Side-chain substitutions in a nanobody directed at a DUF2288 protein

The target was a DUF2288 domain-containing protein from Kangiellaceae, with the sequence: MNKDKDSQQNDLEQKTDSFTQLTPREELVAKLNGETAIVAWKEIERFFAKGNLLLIDQDVDLINCAADLSLDNAEEIKPLIDSEKIQRMPMEFVKENCKPETEFWTVVVAPYILSQLKK

The starting nanobody, numbered sequentially along its chain, was: EVQLVESGGGLVQAGGSLRLSCAASGFTFRLDQMYWYRQAPGKQRVVVASILGLFLADYSNSVKGRFTISRDNAKNTVYLQMNSLKPEDTAVYYCAREDFGSDGGELHWGQGTQVTVSS

A model of the two together, with the target as the first chain:
Amino acid sequence: MNKDKDSQQNDLEQKTDSFTQLTPREELVAKLNGETAIVAWKEIERFFAKGNLLLIDQDVDLINCAADLSLDNAEEIKPLIDSEKIQRMPMEFVKENCKPETEFWTVVVAPYILSQLKK
Amino acid sequence: EVQLVESGGGLVQAGGSLRLSCAASGFTFRLDQMYWYRQAPGKQRVVVASILGLFLADYSNSVKGRFTISRDNAKNTVYLQMNSLKPEDTAVYYCAREDFGSDGGELHWGQGTQVTVSS
């Protein structure tokens, strides 16, 4: 698609909310999306032992959650923690669900390592 | 060189409150997991509370609901607010940190501050 930068929305820097220029949050989301990978449990298990590994509920949008954590957006994050949709990876979950090859969507948002079980 | 200096300990009557502080220097405070441990006379040093980032705090069952860990990254300081103190809380309290990038969970300790709770 030739996005239409050539359509002369010609005020790239301004007139618009700019589908040609990303907001800081949109840039962060794009970056986090590119950094998200499928990773086997055996590769992230050491972060569980350190206590840095978070389990993200499958109903949560992983990338938006990662962006909100990166931005310290307490208004969005605290309800998710309170409802246990974001939590330190629980030992019981590991015992019930994790074999060495079990796959997770994974993205790093220091100091957190976010993981979401891949179906 | 990493230094952790605890303060705020003292003698307090049962039911009272104290706030401990741990001033940190010489490392990337924002990324490290920070802990409070305590050691009662003749016993092993045990974890009381931990905090990862701004949002993920955990507590031992014996203090949950009474103690609150927090951090102020601008001041490189972690706090332990201790309410409803009991004689069983009498111990030397230690601040500890775990480097974000380390493997194996090695902790770096402060010198400790004495808390004594009289009945």
């Amino acid at each position: 698609m030739n996005k239409d930068k050539d359509s002369q929305q010609n005020d790239l820097e301004q007139k618009t909310d700019s589908f040609t220029q990303l907001t800081p949050r949109e840039e962060l989301v794009a970056k986090l999306n590119g950094e998200t990978a499928i990773v086997a449990w055996k590769e992230i298990e050491r972060f569980f032992a350190k206590g840095n590994l978070l389990l993200i509920d499958q109903d949560v949008d992983l990338i938006n959650c990662a962006a909100d954590l990166s931005l310290d957006n307490a208004e969005e994050i605290k309800p998710l923690i309170d409802s246990e949709k974001i939590q330190r990876m629980p030992m019981e979950f590991v015992k019930e669900n994790c074999k060495p090859e079990t796959e997770f969507w994974t993205v790093v948002v220091a100091p957190y390592i976010l993981s979401q079980l891949k179906k | 060189e990493v230094q952790l200096v605890e303060s705020g300990g003292g003698l307090v009557q049962a039911g009272g409150s104290l706030r401990l502080s741990c001033a940190a220097s010489g490392f990337t405070f924002r990324l490290d997991q920070m802990y409070w441990y305590r050691q009662a006379p003749g016993k092993q040093r045990v974890v009381v509370a931990s905090i990862l980032g701004l949002f993920l705090a955990d507590y031992s069952n014996s203090v949950k609901g009474r103690f609150t860990i927090s951090r102020d990254n601008a001041k490189n300081t972690v706090y332990l607010q201790m309410n409803s103190l009991k004689p069983e809380d009498t111990a030397v309290y230690y601040c500890a940190r775990e480097d974000f990038g380390s493997d194996g969970g090695e902790l770096h300790w402060g010198q400790g501050t004495q808390v004594t709770v009289s009945s």

All structures and binding outcomes described here came from computation, and none was measured experimentally.

The first variant, R30L in CDR1, was less likely to bind than the starting design, by the model. R30 had formed a salt bridge with target D72, which a neutral leucine cannot make, and the variant could not be placed reliably on the target. The starting sequence remained the working design.

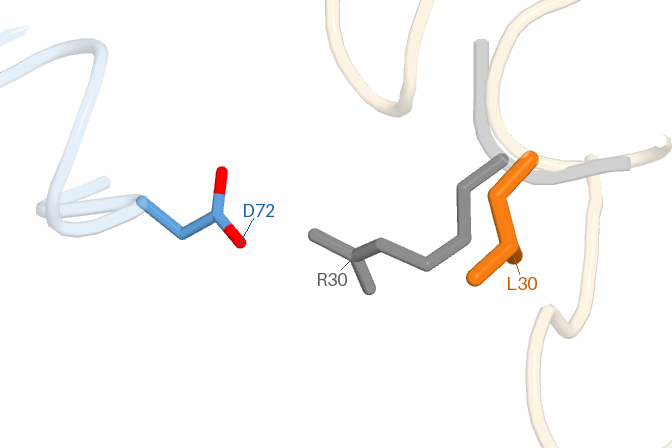
R30L laid onto the earlier design's pose, with the old side chain in gray, the new one in orange and target D72 in blue. Throughout, dashed lines are the polar contacts of just the one model drawn; some don't hold up in repeat predictions, and the text doesn't count them.

Combining G53Y and L54Y in CDR2 reduced predicted binding. G53 had grazed target P111 and Y112, while binder L54 had rested against target D72 and hydrogen-bonded through its backbone to Y112. No dependable pose emerged, perhaps because the rings crowded this close approach, although neither substitution could be blamed individually.

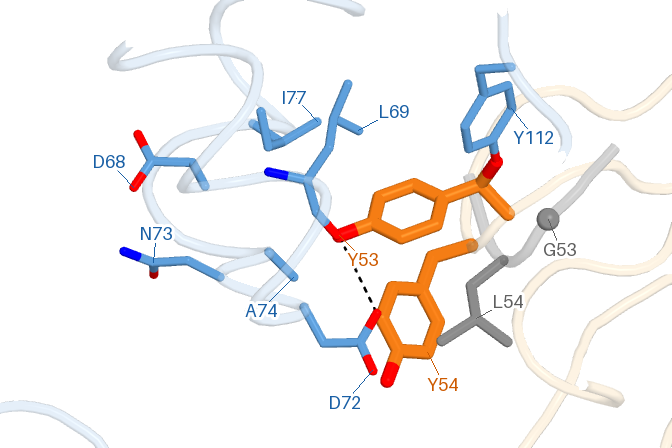
G53Y and L54Y, shown with target residues including L69, D72 and Y112.

With L56F in CDR2, the modelled interface improved. Leucine had packed against target L54, I81 and Y112 and made a backbone hydrogen bond to R88. Phenylalanine kept these interactions and added packing on target I86 and R88, although binder D58 ceased to pack on R88. The larger ring probably filled this mostly hydrophobic patch better, and the variant became the working design.

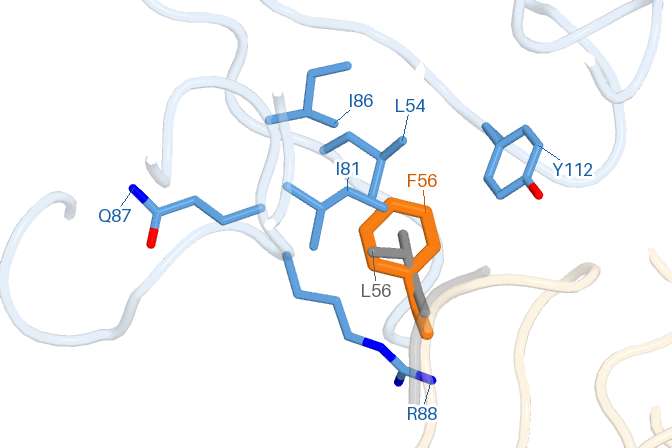
L56F among target L54, I81, I86, Q87, R88 and Y112.

L31D in CDR1 greatly improved predicted binding and was carried forward. Both side chains lay against target A110, so the contacts did not explain the gain. One possibility was that the position remained partly exposed to water, which would suit a carboxylate better than a hydrophobic group.

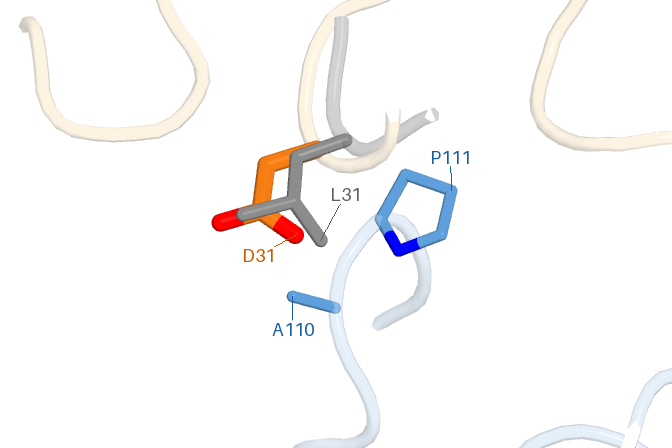
L31D beside target A110 and P111.

The modelled interface deteriorated with Y35D in CDR1. Tyrosine had only brushed target K50, and aspartate made no lasting contact. Elsewhere, binder L54 gained a backbone hydrogen bond to target Y112, while binder F100 left target V108, A110 and P111 for K50 and N52. This suggested that Y35 helped to hold CDR3 over its hydrophobic site.

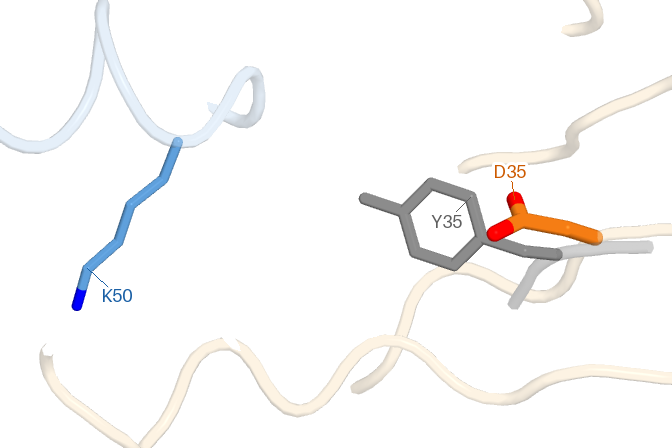
Y35D, shown with target K50.

F55P in CDR2 made the nanobody far less likely to bind, by the model. The phenyl ring had covered target L69, D72, A74, I77, K78 and I81, whereas the proline variant had no reliable placement. Proline both removes the ring and restricts the backbone, and either effect could have contributed.

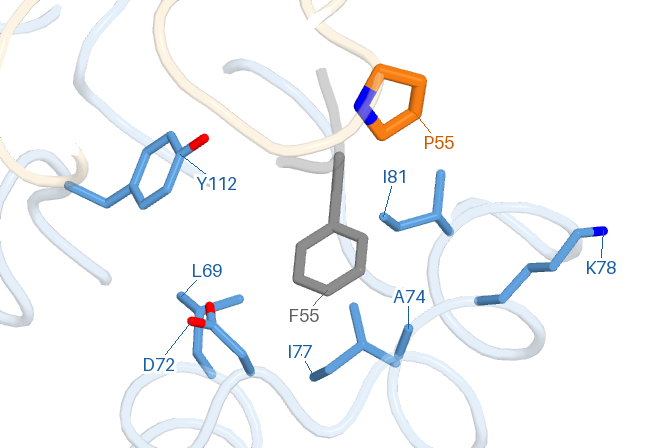
F55P, shown with target residues including L69, A74, I77 and I81.

Predicted binding was sharply reduced when I51T and G53F were made together in CDR2. I51 had made glancing contact with target R88, as had G53 with target P111 and Y112, and the new complex could not be modelled with confidence. A ring at position 53 may again have lacked room, but its effect was not separated from that of the more polar threonine.

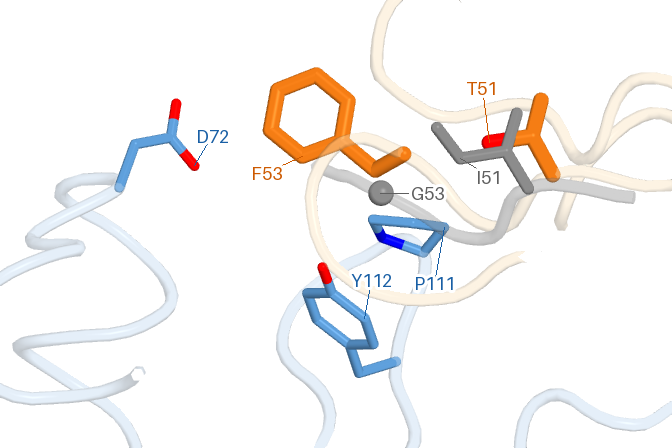
I51T and G53F, shown with target D72, P111 and Y112.

D58E in CDR2 left predicted binding essentially unchanged. Glutamate preserved the salt bridge to target R88, and its longer side chain also packed against that arginine. Either acid seemed adequate, and the working design kept D58.

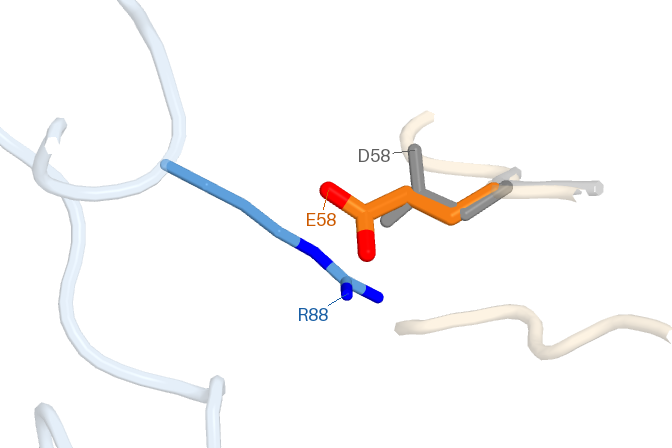
D58E beside target R88.

The CDR3 pair G101Y and G104S improved the modelled interface. Neither glycine had held a steady contact with the target; afterwards, Y101 lightly touched target A110 and S104 still had no regular partner. So little new contact hardly explained the result, though replacing flexible glycines may have steadied the loop. Both substitutions entered the working design, with their separate contributions unknown.

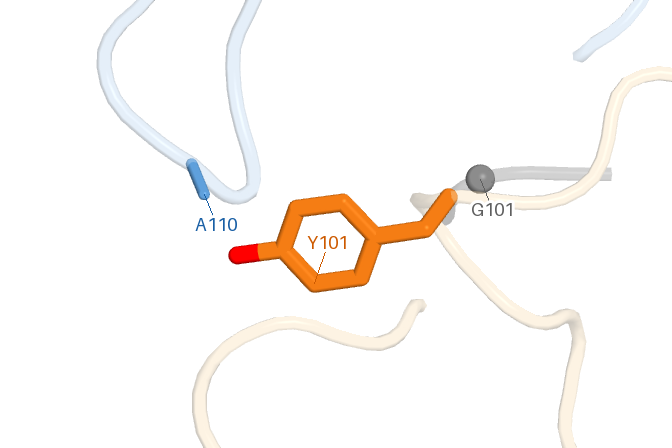
G101Y near target A110.

A variant carrying Q33W in CDR1 and L52S in CDR2 was much less likely to bind, by the model. Q33 had hydrogen-bonded to target R88 and the backbone of K50, and L52 had sat against target N52, P111 and Y112. The variant found no convincing pose. The bulk of tryptophan, the loss of leucine's nonpolar surface, or both could have been responsible.

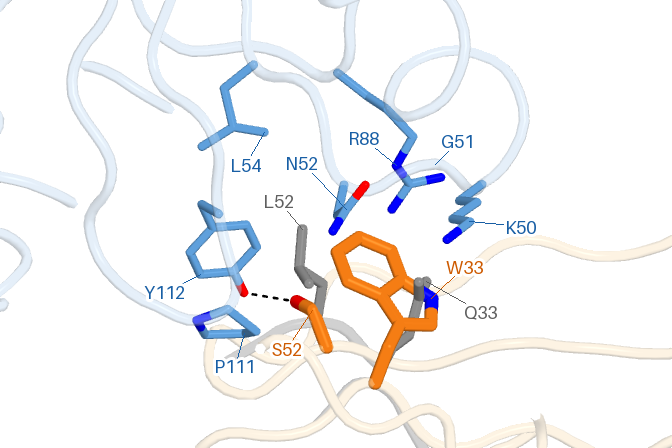
Q33W and L52S, shown with target residues including K50, N52, R88, P111 and Y112.

F55I in CDR2 reduced predicted binding. Where phenylalanine had spanned target L69, D72, A74, I77 and I81, isoleucine reached only I81. Binder Q33 also lost its hydrogen bonds, and binder F56 its contact with target I86. Hydrophobic character alone was apparently insufficient without the reach of the ring.

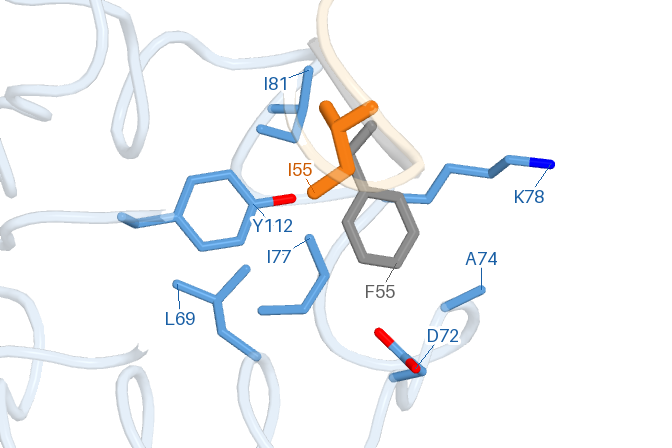
F55I, with target L69, D72, A74, I77 and I81 among the residues drawn.

The modelled interface also deteriorated with F55A. In place of the ring's broad packing, the methyl group merely skimmed target I81, and binder E98 lost contact with target K50. As with isoleucine, the likely cost was a hydrophobic patch left largely uncovered.

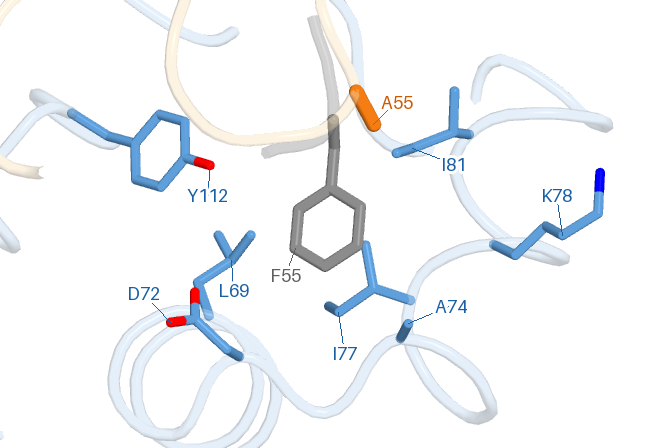
F55A, shown with target residues including L69, I77 and I81.

Together, F56L in CDR2 and F100W in CDR3 greatly reduced predicted binding. L56 gave up packing on target I86, Q87 and R88. W100 retained the contacts of phenylalanine with target V108, A110, P111 and I113 and added a backbone hydrogen bond to K50, while binder D31 lost target A110. Undoing the earlier gain at position 56 probably contributed, so tryptophan could not be judged on its own.

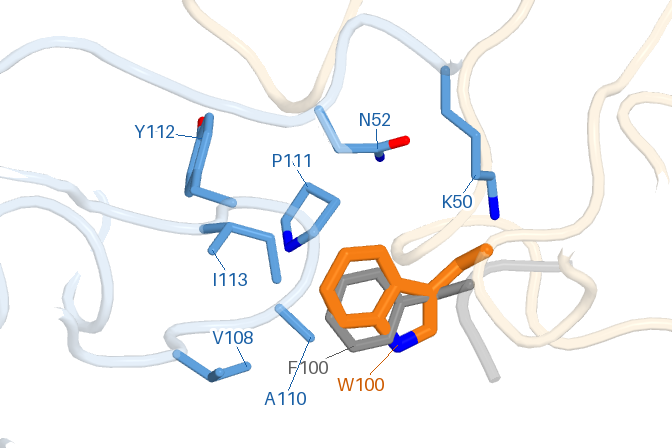
F100W, shown with target residues including K50, V108, A110, P111 and I113.

G53A in CDR2 caused the modelled interface to deteriorate severely. Alanine packed against target P111 and Y112, which glycine had scarcely touched, but binder F56 lost target I86 and binder E98 lost target K50. Even a methyl group may have displaced the loop, or the backbone may have required a conformation that favors glycine. Either reading was consistent with the earlier variants bearing aromatic residues here.

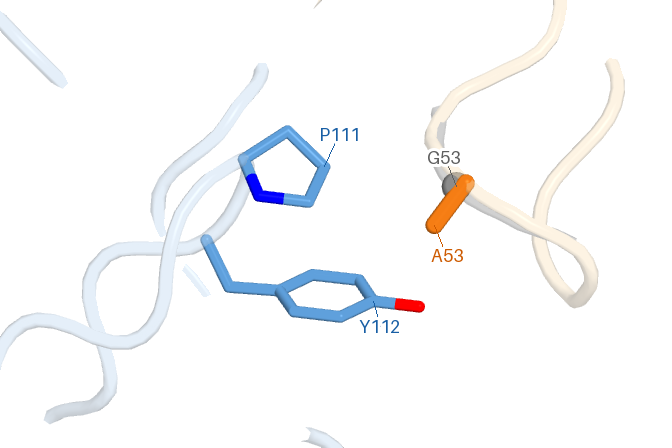
G53A beside target P111 and Y112.

With F55Y in CDR2, the nanobody was about as likely to bind as the working design, by the model. Tyrosine kept the packing on target L69, A74, I77 and I81 and exchanged D72 for K78, while binder F56 lost target I86. The aromatic ring appeared to be what this patch required, with no evident benefit from the hydroxyl, and F55 was retained.

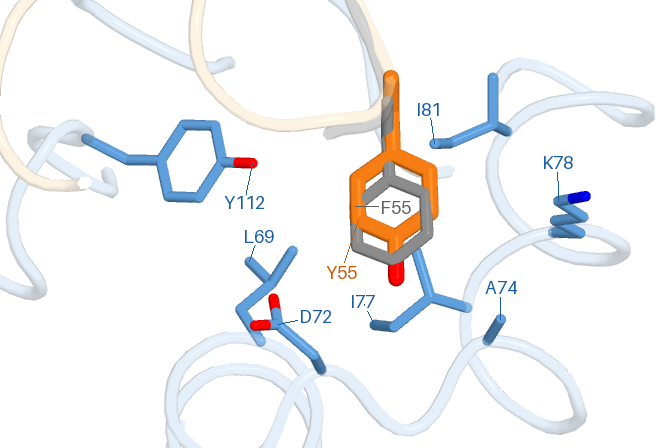
F55Y, with target L69, A74, I77, K78 and I81 among the residues drawn.

Predicted binding was much reduced by F100V in CDR3. Phenylalanine had lain across target V108, A110, P111 and I113, whereas valine made only marginal contact with K50, N52 and P111. Binder D31 lost its packing and Q33 its hydrogen bonds, although R30 gained a hydrogen bond to the backbone of target A110. Valine was probably too short to cover this nonpolar surface.

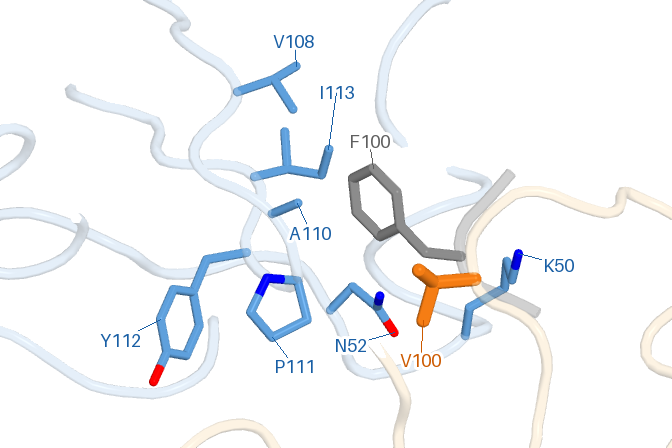
F100V, shown with target residues including K50, N52, V108, P111 and I113.

The modelled interface deteriorated markedly when D31F in CDR1 was paired with F56L in CDR2. F31 packed on target A110 as aspartate had, and L56 again lacked packing on target I86, Q87 and R88. Binder L54 gained a backbone hydrogen bond to target Y112, but binder E98 and F100 lost target K50 and V108, respectively. The result agreed with the earlier preferences for D31 and F56, without showing how the cost was divided.

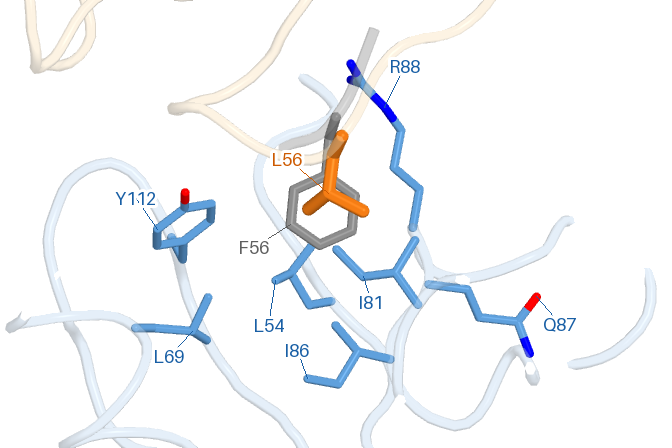
F56L, shown with target residues including L54, I81, I86, Q87 and R88.

Q33A in CDR1 made no appreciable difference to predicted binding, and Q33 was kept. Alanine lost the hydrogen bonds to target R88 and the K50 backbone, and binder F56 and E98 lost their respective contacts with target I86 and K50. Meanwhile, binder R30 gained a hydrogen bond to the backbone of target S70. The glutamine's bonds therefore seemed dispensable, or readily offset.

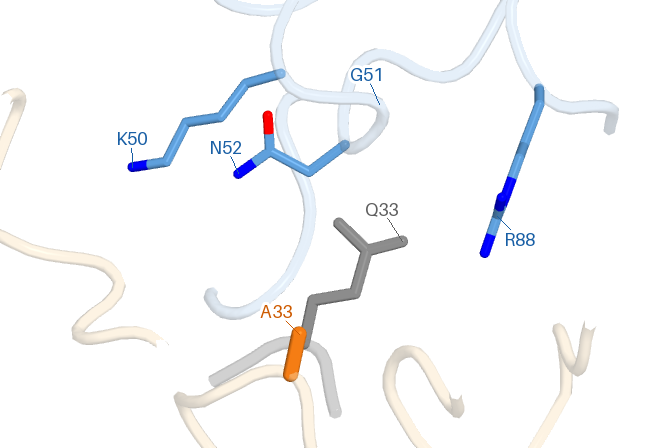
Q33A, shown with target K50, G51, N52 and R88.

The best design overall carried L31D, L56F, G101Y and G104S. Its interface was predicted with confidence, and by the model it was far more likely to bind than the starting design. Its sequence was: EVQLVESGGGLVQAGGSLRLSCAASGFTFRDDQMYWYRQAPGKQRVVVASILGLFFADYSNSVKGRFTISRDNAKNTVYLQMNSLKPEDTAVYYCAREDFYSDSGELHWGQGTQVTVSS

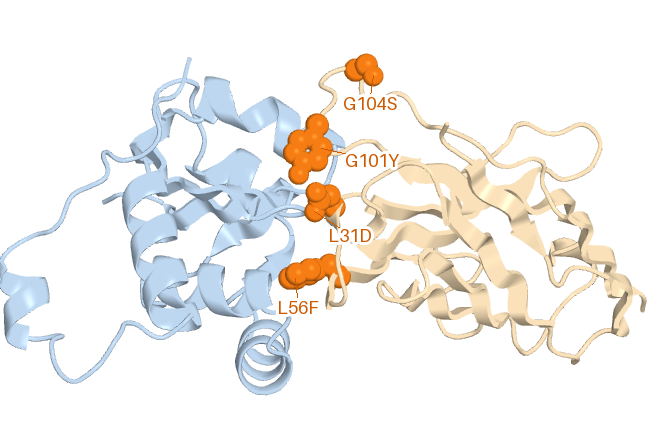
The final complex, with the target in pale blue, the binder in pale orange and the side chains that differ from the start as orange spheres.

Taken together, the predictions favored a binder that placed aromatic side chains on the target's hydrophobic patches. These were phenylalanine or tyrosine at position 55 against target L69, A74, I77 and I81; phenylalanine at 56 against target L54, I81, I86 and Y112; and phenylalanine at 100 against target V108, A110, P111 and I113. Around this core, they favored binder R30 opposite target D72, aspartate over a hydrophobic residue at 31, tyrosine over aspartate at 35, and Y101 and S104 as a pair. Either acid served at binder position 58 opposite target R88, and position 33 tolerated alanine. The predictions disfavored replacing the core rings with smaller side chains, removing the charge at 30, combining tryptophan at 33 with serine at 52, and every tested variant that replaced binder G53.